The starting design was a 66-residue minibinder that lay with its second helix across a winged helix DNA-binding domain protein from Pseudomonadota.

Target sequence: MNETNALGLPRGPLNLMTEIVRQRERQLTALLAPLGLGLHEWRALRIIHAFDGDVPMSLLIEHSQTDRTALGRTIERLVQRGWASRLPDPEDGRAVLVRRSRAAQAVFEQALERVARLDEALLASLEAGEDGTLAVALGKLLRALDGRS

Starting design: MKKFLEIADRLVLRLFPSKKDRRMARFFAHVYVADHFWYGPYYFGGELTEKTILDFLKDLKEKRSR

Binder Phe27 sat among target Ile47, Phe51, Val55, Leu59 and His63, while binder Trp38 rested against target Arg46, His49, Ala50, Phe108 and Leu112. Salt bridges surrounded these aromatic contacts, and binder Tyr42, in the following loop, reached target Leu123.

All structures and effects described here were predicted computationally, and none was tested experimentally. Each step was built on and compared with the reference, the best design up to that point.

## Step 1: W38I

W38I ranked worse than the starting design. Of the target patch covered by the tryptophan, isoleucine reached only Leu112, and binder Lys19 also lost its salt bridge to target Glu91. A small, branched side chain probably could not span this surface.

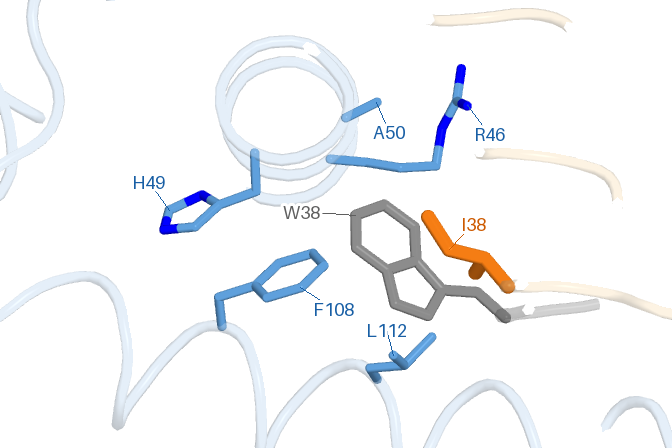
W38I beside target Arg46, His49, Ala50, Phe108 and Leu112, with the old side chain gray, the new one orange and target residues blue. These views use one predicted model apiece and draw its polar contacts as dashes; the discussion ignores those that don't recur across predictions.

## Step 2: F27S

F27S was expected to reduce affinity sharply. The variant could not be placed reliably on the target, but a small, polar serine would presumably leave bare the largely hydrophobic site that phenylalanine had filled.

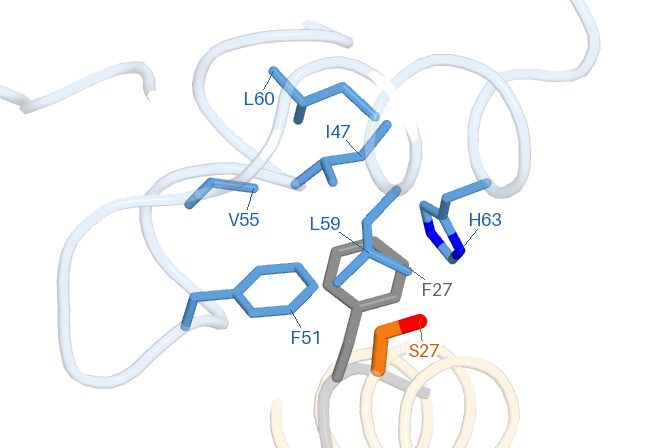
F27S among target Ile47, Phe51, Val55, Leu59 and His63.

## Step 3: M24F/W38I

The pair M24F/W38I ranked worse. Binder Met24 had touched target Leu59, but no dependable model showed what replaced that contact. Since W38I was unfavorable alone, the effect of M24F remained unclear.

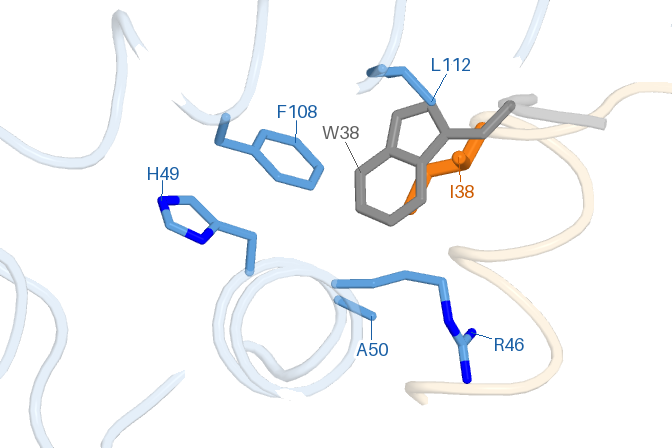
W38I with target Arg46, His49, Ala50, Phe108 and Leu112.

## Step 4: F27Y/Y42F

With F27Y/Y42F, the design ranked far worse. These substitutions added a hydroxyl at the hydrophobic site around target Ile47 and removed one near target Leu123. Burying a polar group may have been costly, but the binding geometry was uncertain and neither change was isolated.

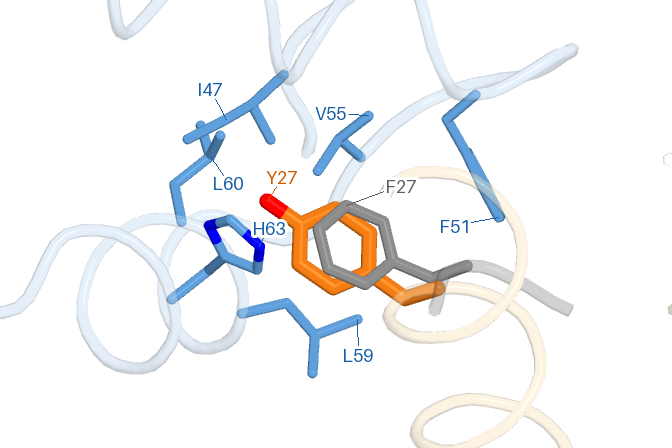
F27Y among target Ile47, Phe51, Val55, Leu59 and His63.

## Step 5: M24F/R26E

Reduced affinity was predicted for M24F/R26E. Binder Arg26 had lain against target Phe51 and formed a salt bridge with target Asp52, which a glutamate might instead repel. Without a trustworthy structure, this remained conjecture, and M24F may also have contributed.

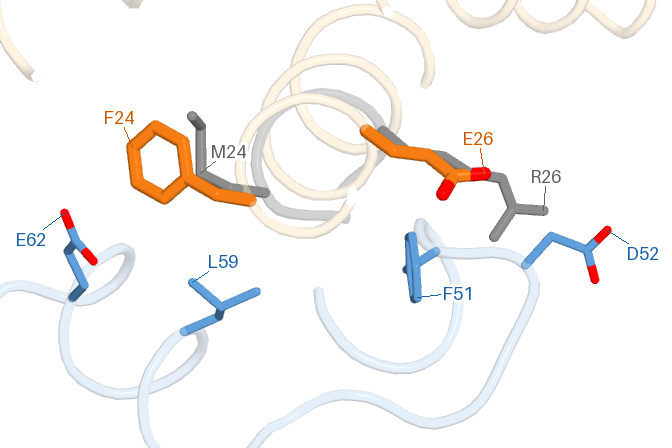
M24F/R26E near target Phe51, Asp52, Leu59 and Glu62.

## Step 6: F27I/P41A

F27I/P41A ranked below the reference. Binder Ile27 kept contact with target Phe51 and Val55 but not Ile47, Leu59 or His63, suggesting that hydrophobicity could not replace the ring's reach. Binder Arg26 lost its polar bonds to target Asp52, and the alanine gave up the proline's glancing contact with target Asp131.

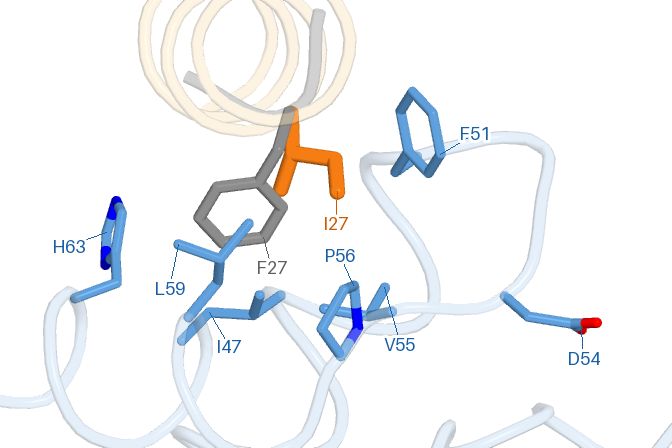
F27I among target Ile47, Phe51, Val55, Leu59 and His63.

## Step 7: M24V/A34Y

Combining M24V/A34Y was expected to reduce affinity. Binder Ala34 had sat against target Ala50, where tyrosine may have been too bulky, and valine may have fallen short of target Leu59. The modelled complex was too uncertain to support either explanation.

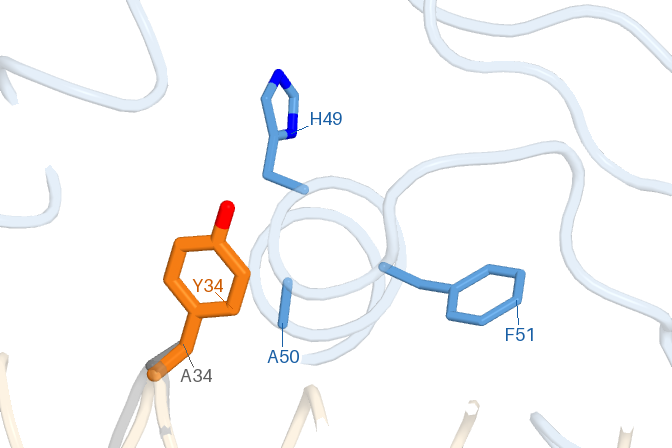
A34Y beside target His49, Ala50 and Phe51.

## Step 8: F28Y/W38F

F28Y/W38F left the ranking essentially unchanged, and the starting design remained the reference. Binder Phe38 retained the tryptophan's partners, suggesting that a smaller aromatic ring could serve there. Binder Tyr28 stayed against target His63 and exchanged packing with target Leu59 and Glu62 for a hydrogen bond to Glu62.

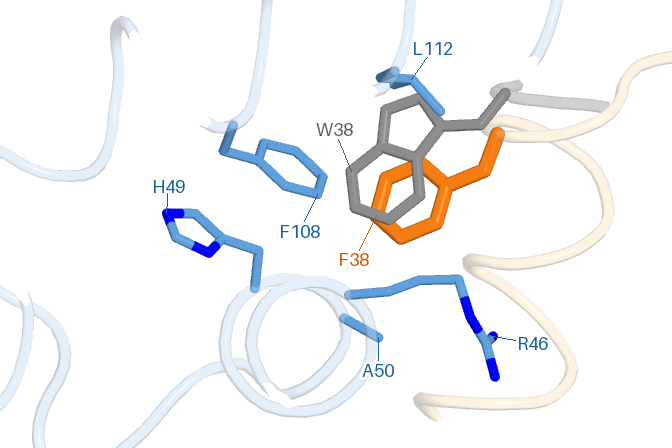
W38F against target Arg46, His49, Ala50, Phe108 and Leu112.

## Step 9: Y39F/Y42R

Y39F/Y42R ranked better and became the reference. Binder Tyr39 had touched only target Arg46, whereas phenylalanine also reached target Leu112, Val115 and Ala116, a nonpolar surface plausibly better suited to a ring without a hydroxyl. Binder Arg42 stayed against target Leu123, adding a hydrogen bond to its backbone and a salt bridge to target Asp131. Either substitution, or both, could have produced the gain.

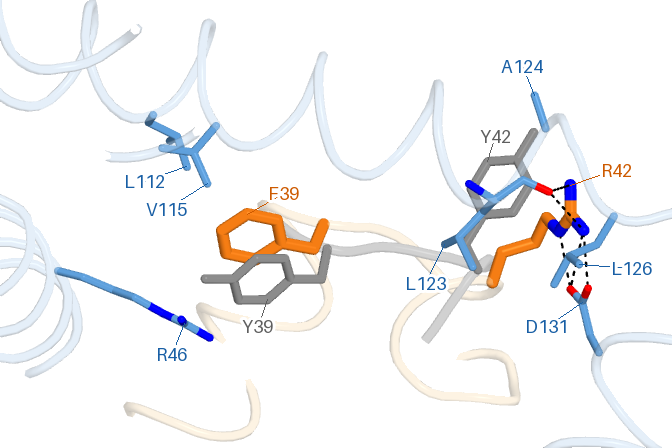
Y39F/Y42R with target Arg46, Leu112, Val115, Leu123 and Asp131.

## Step 10: F27Y/F28D

A large loss of affinity was predicted for F27Y/F28D. Binder Tyr27 preserved the ring's contacts and hydrogen-bonded to the backbone of target Ile47. Binder Asp28 replaced aromatic packing with a hydrogen bond to target His63 and brought a negative charge close to target Glu62. Repulsion was a plausible cause, although both variants containing F27Y ranked far worse.

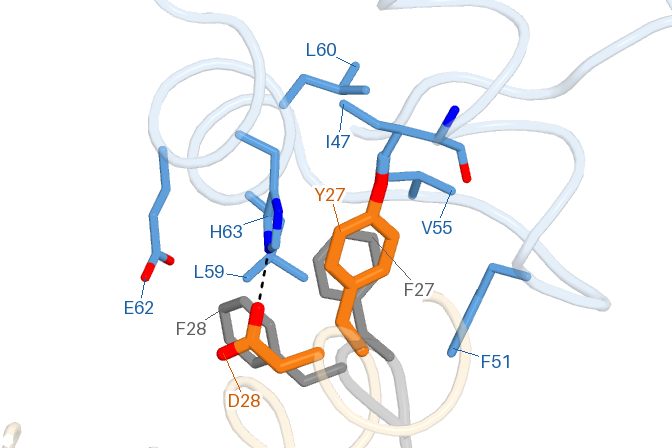
F27Y/F28D near target Ile47, Phe51, Leu59, Glu62 and His63.

## Step 11: R26S/R42L

The R26S/R42L variant ranked worse. Binder Ser26 only grazed target Phe51 and lacked the arginine's bonds to target Asp52. Binder Leu42 lay against target Asp119 instead of Leu123 and Asp131. Each substitution removed a salt bridge, so this step could not apportion the cost.

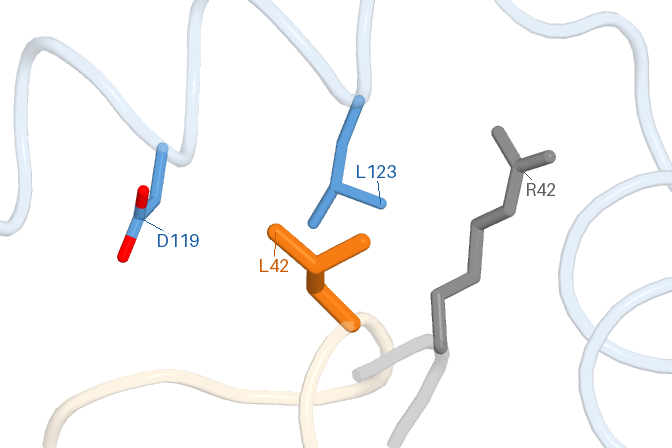
R42L near target Asp119 and Leu123, with the old binder superimposed on the new pose.

## Step 12: M24Q/R64W

M24Q/R64W was expected to reduce affinity. Glutamine maintained the methionine's contact with target Leu59, but binder Trp64, in the third helix, found no stable partner where arginine had paired with target Glu62. The lost salt bridge or the greater polarity beside Leu59 may have been responsible.

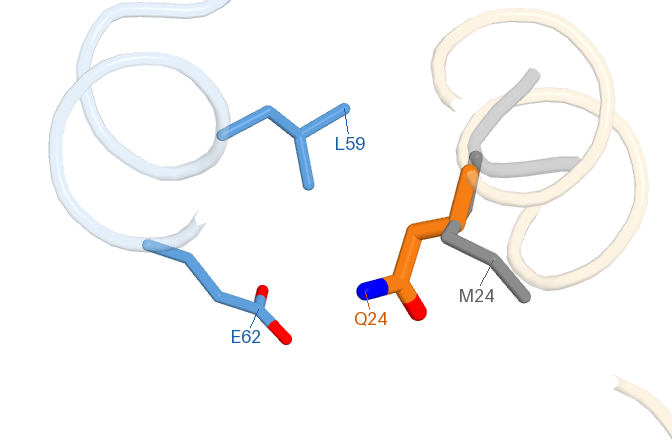
M24Q beside target Leu59 and Glu62.

## Step 13: V31N/W38L

V31N/W38L ranked far below the reference. Binder Val31 had contacted target Ala50 and His63. No reliable arrangement emerged for the variant, but introducing a polar amide there while removing the ring at binder position 38 probably disturbed packing along the helix.

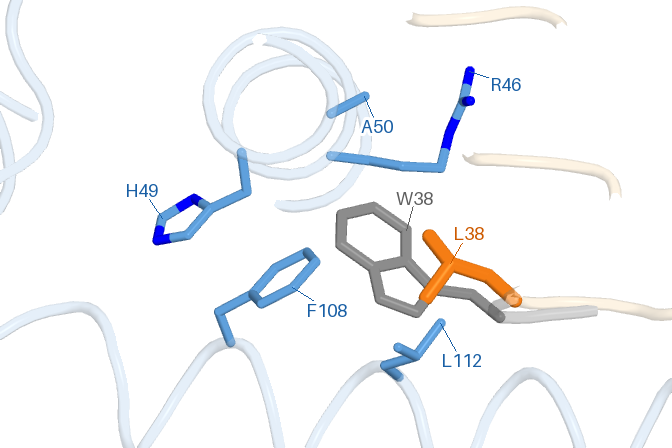
W38L with target Arg46, His49, Ala50, Phe108 and Leu112.

## Step 14: L5K

L5K was expected to enhance affinity greatly and was carried forward with Y39F/Y42R. Binder Leu5, in the first helix, had made no lasting contact with the target. Lysine lay against target Asp52, formed a salt bridge with it and hydrogen-bonded to the backbone of target Ala50. Its length and positive charge apparently let this helix engage the acidic loop residue.

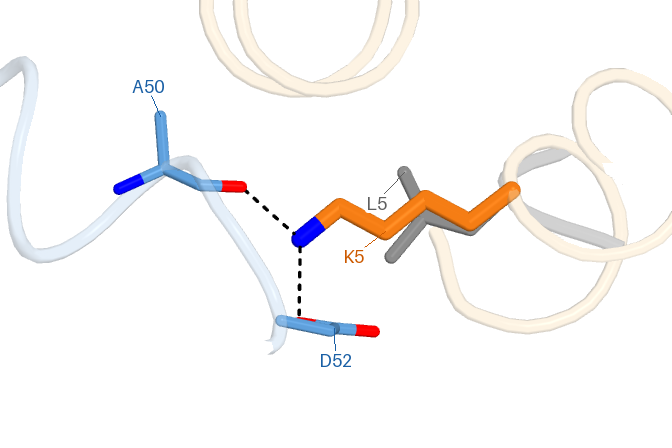
L5K beside target Ala50 and Asp52.

## Step 15: H30K

With H30K, the design ranked far worse. Histidine had contacted target Phe51 and Asp52 and hydrogen-bonded to the latter's backbone, whereas lysine kept only Phe51. Binder Arg26 also lost its Phe51 contact and its backbone hydrogen bond. Shape and hydrogen-bond geometry seemed to matter more here than positive charge.

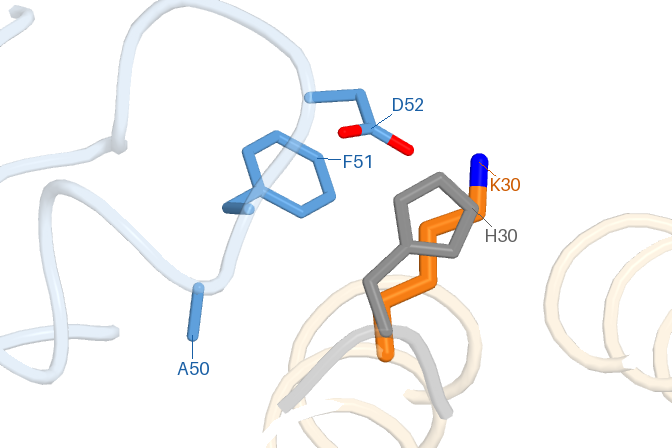
H30K near target Ala50, Phe51 and Asp52.

## Step 16: R42L

R42L alone ranked about level with the reference and was not retained. Arginine's salt bridge to target Asp131 and hydrogen bonds to the backbone of target Leu123 and Leu126 gave way to packing against target Asp119 and Glu120. Those polar bonds thus appeared replaceable, which pointed to R26S as the likelier liability in step 11, although the background differed.

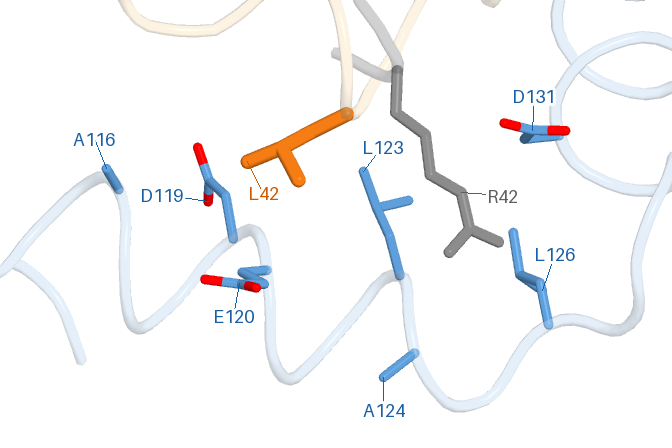
R42L among target Asp119, Glu120, Leu123, Leu126 and Asp131.

## Final design and target preferences

The best design carried L5K/Y39F/Y42R and ranked far better than the start, with a confidently predicted interface.

Final design: MKKFKEIADRLVLRLFPSKKDRRMARFFAHVYVADHFWFGPRYFGGELTEKTILDFLKDLKEKRSR

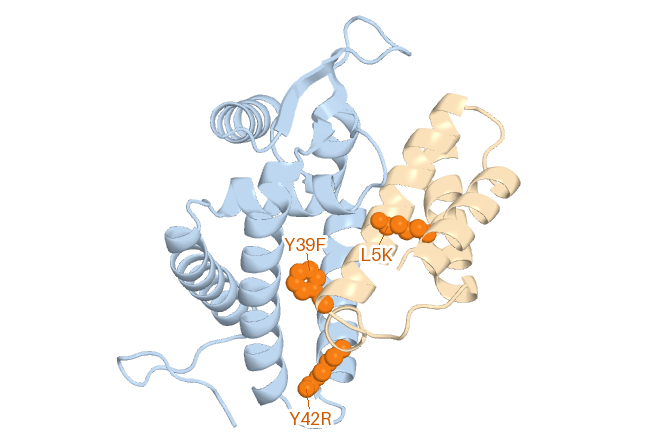
The final complex, with the target pale blue, the binder pale orange and side chains that differ from the start as orange spheres.

The predictions favored an aromatic face on the binder's second helix: phenylalanine at position 27 for the site around target Ile47 and Phe51, and tryptophan or probably phenylalanine at 38 for the patch around target Phe108 and Leu112. Binder Phe39 extended this face toward target Val115, though it was introduced only together with Arg42, at a position that also accepted leucine.

Around target Asp52, the predictions preferred lysine at binder position 5, histidine at 30 and probably arginine at 26. They disfavored serine at 27, isoleucine at 38 and lysine at 30. Paired substitutions argued more tentatively against isoleucine or tyrosine at 27, bulk at 34, polarity at 31, loss of binder Arg64, and acidic side chains facing target Asp52 or Glu62.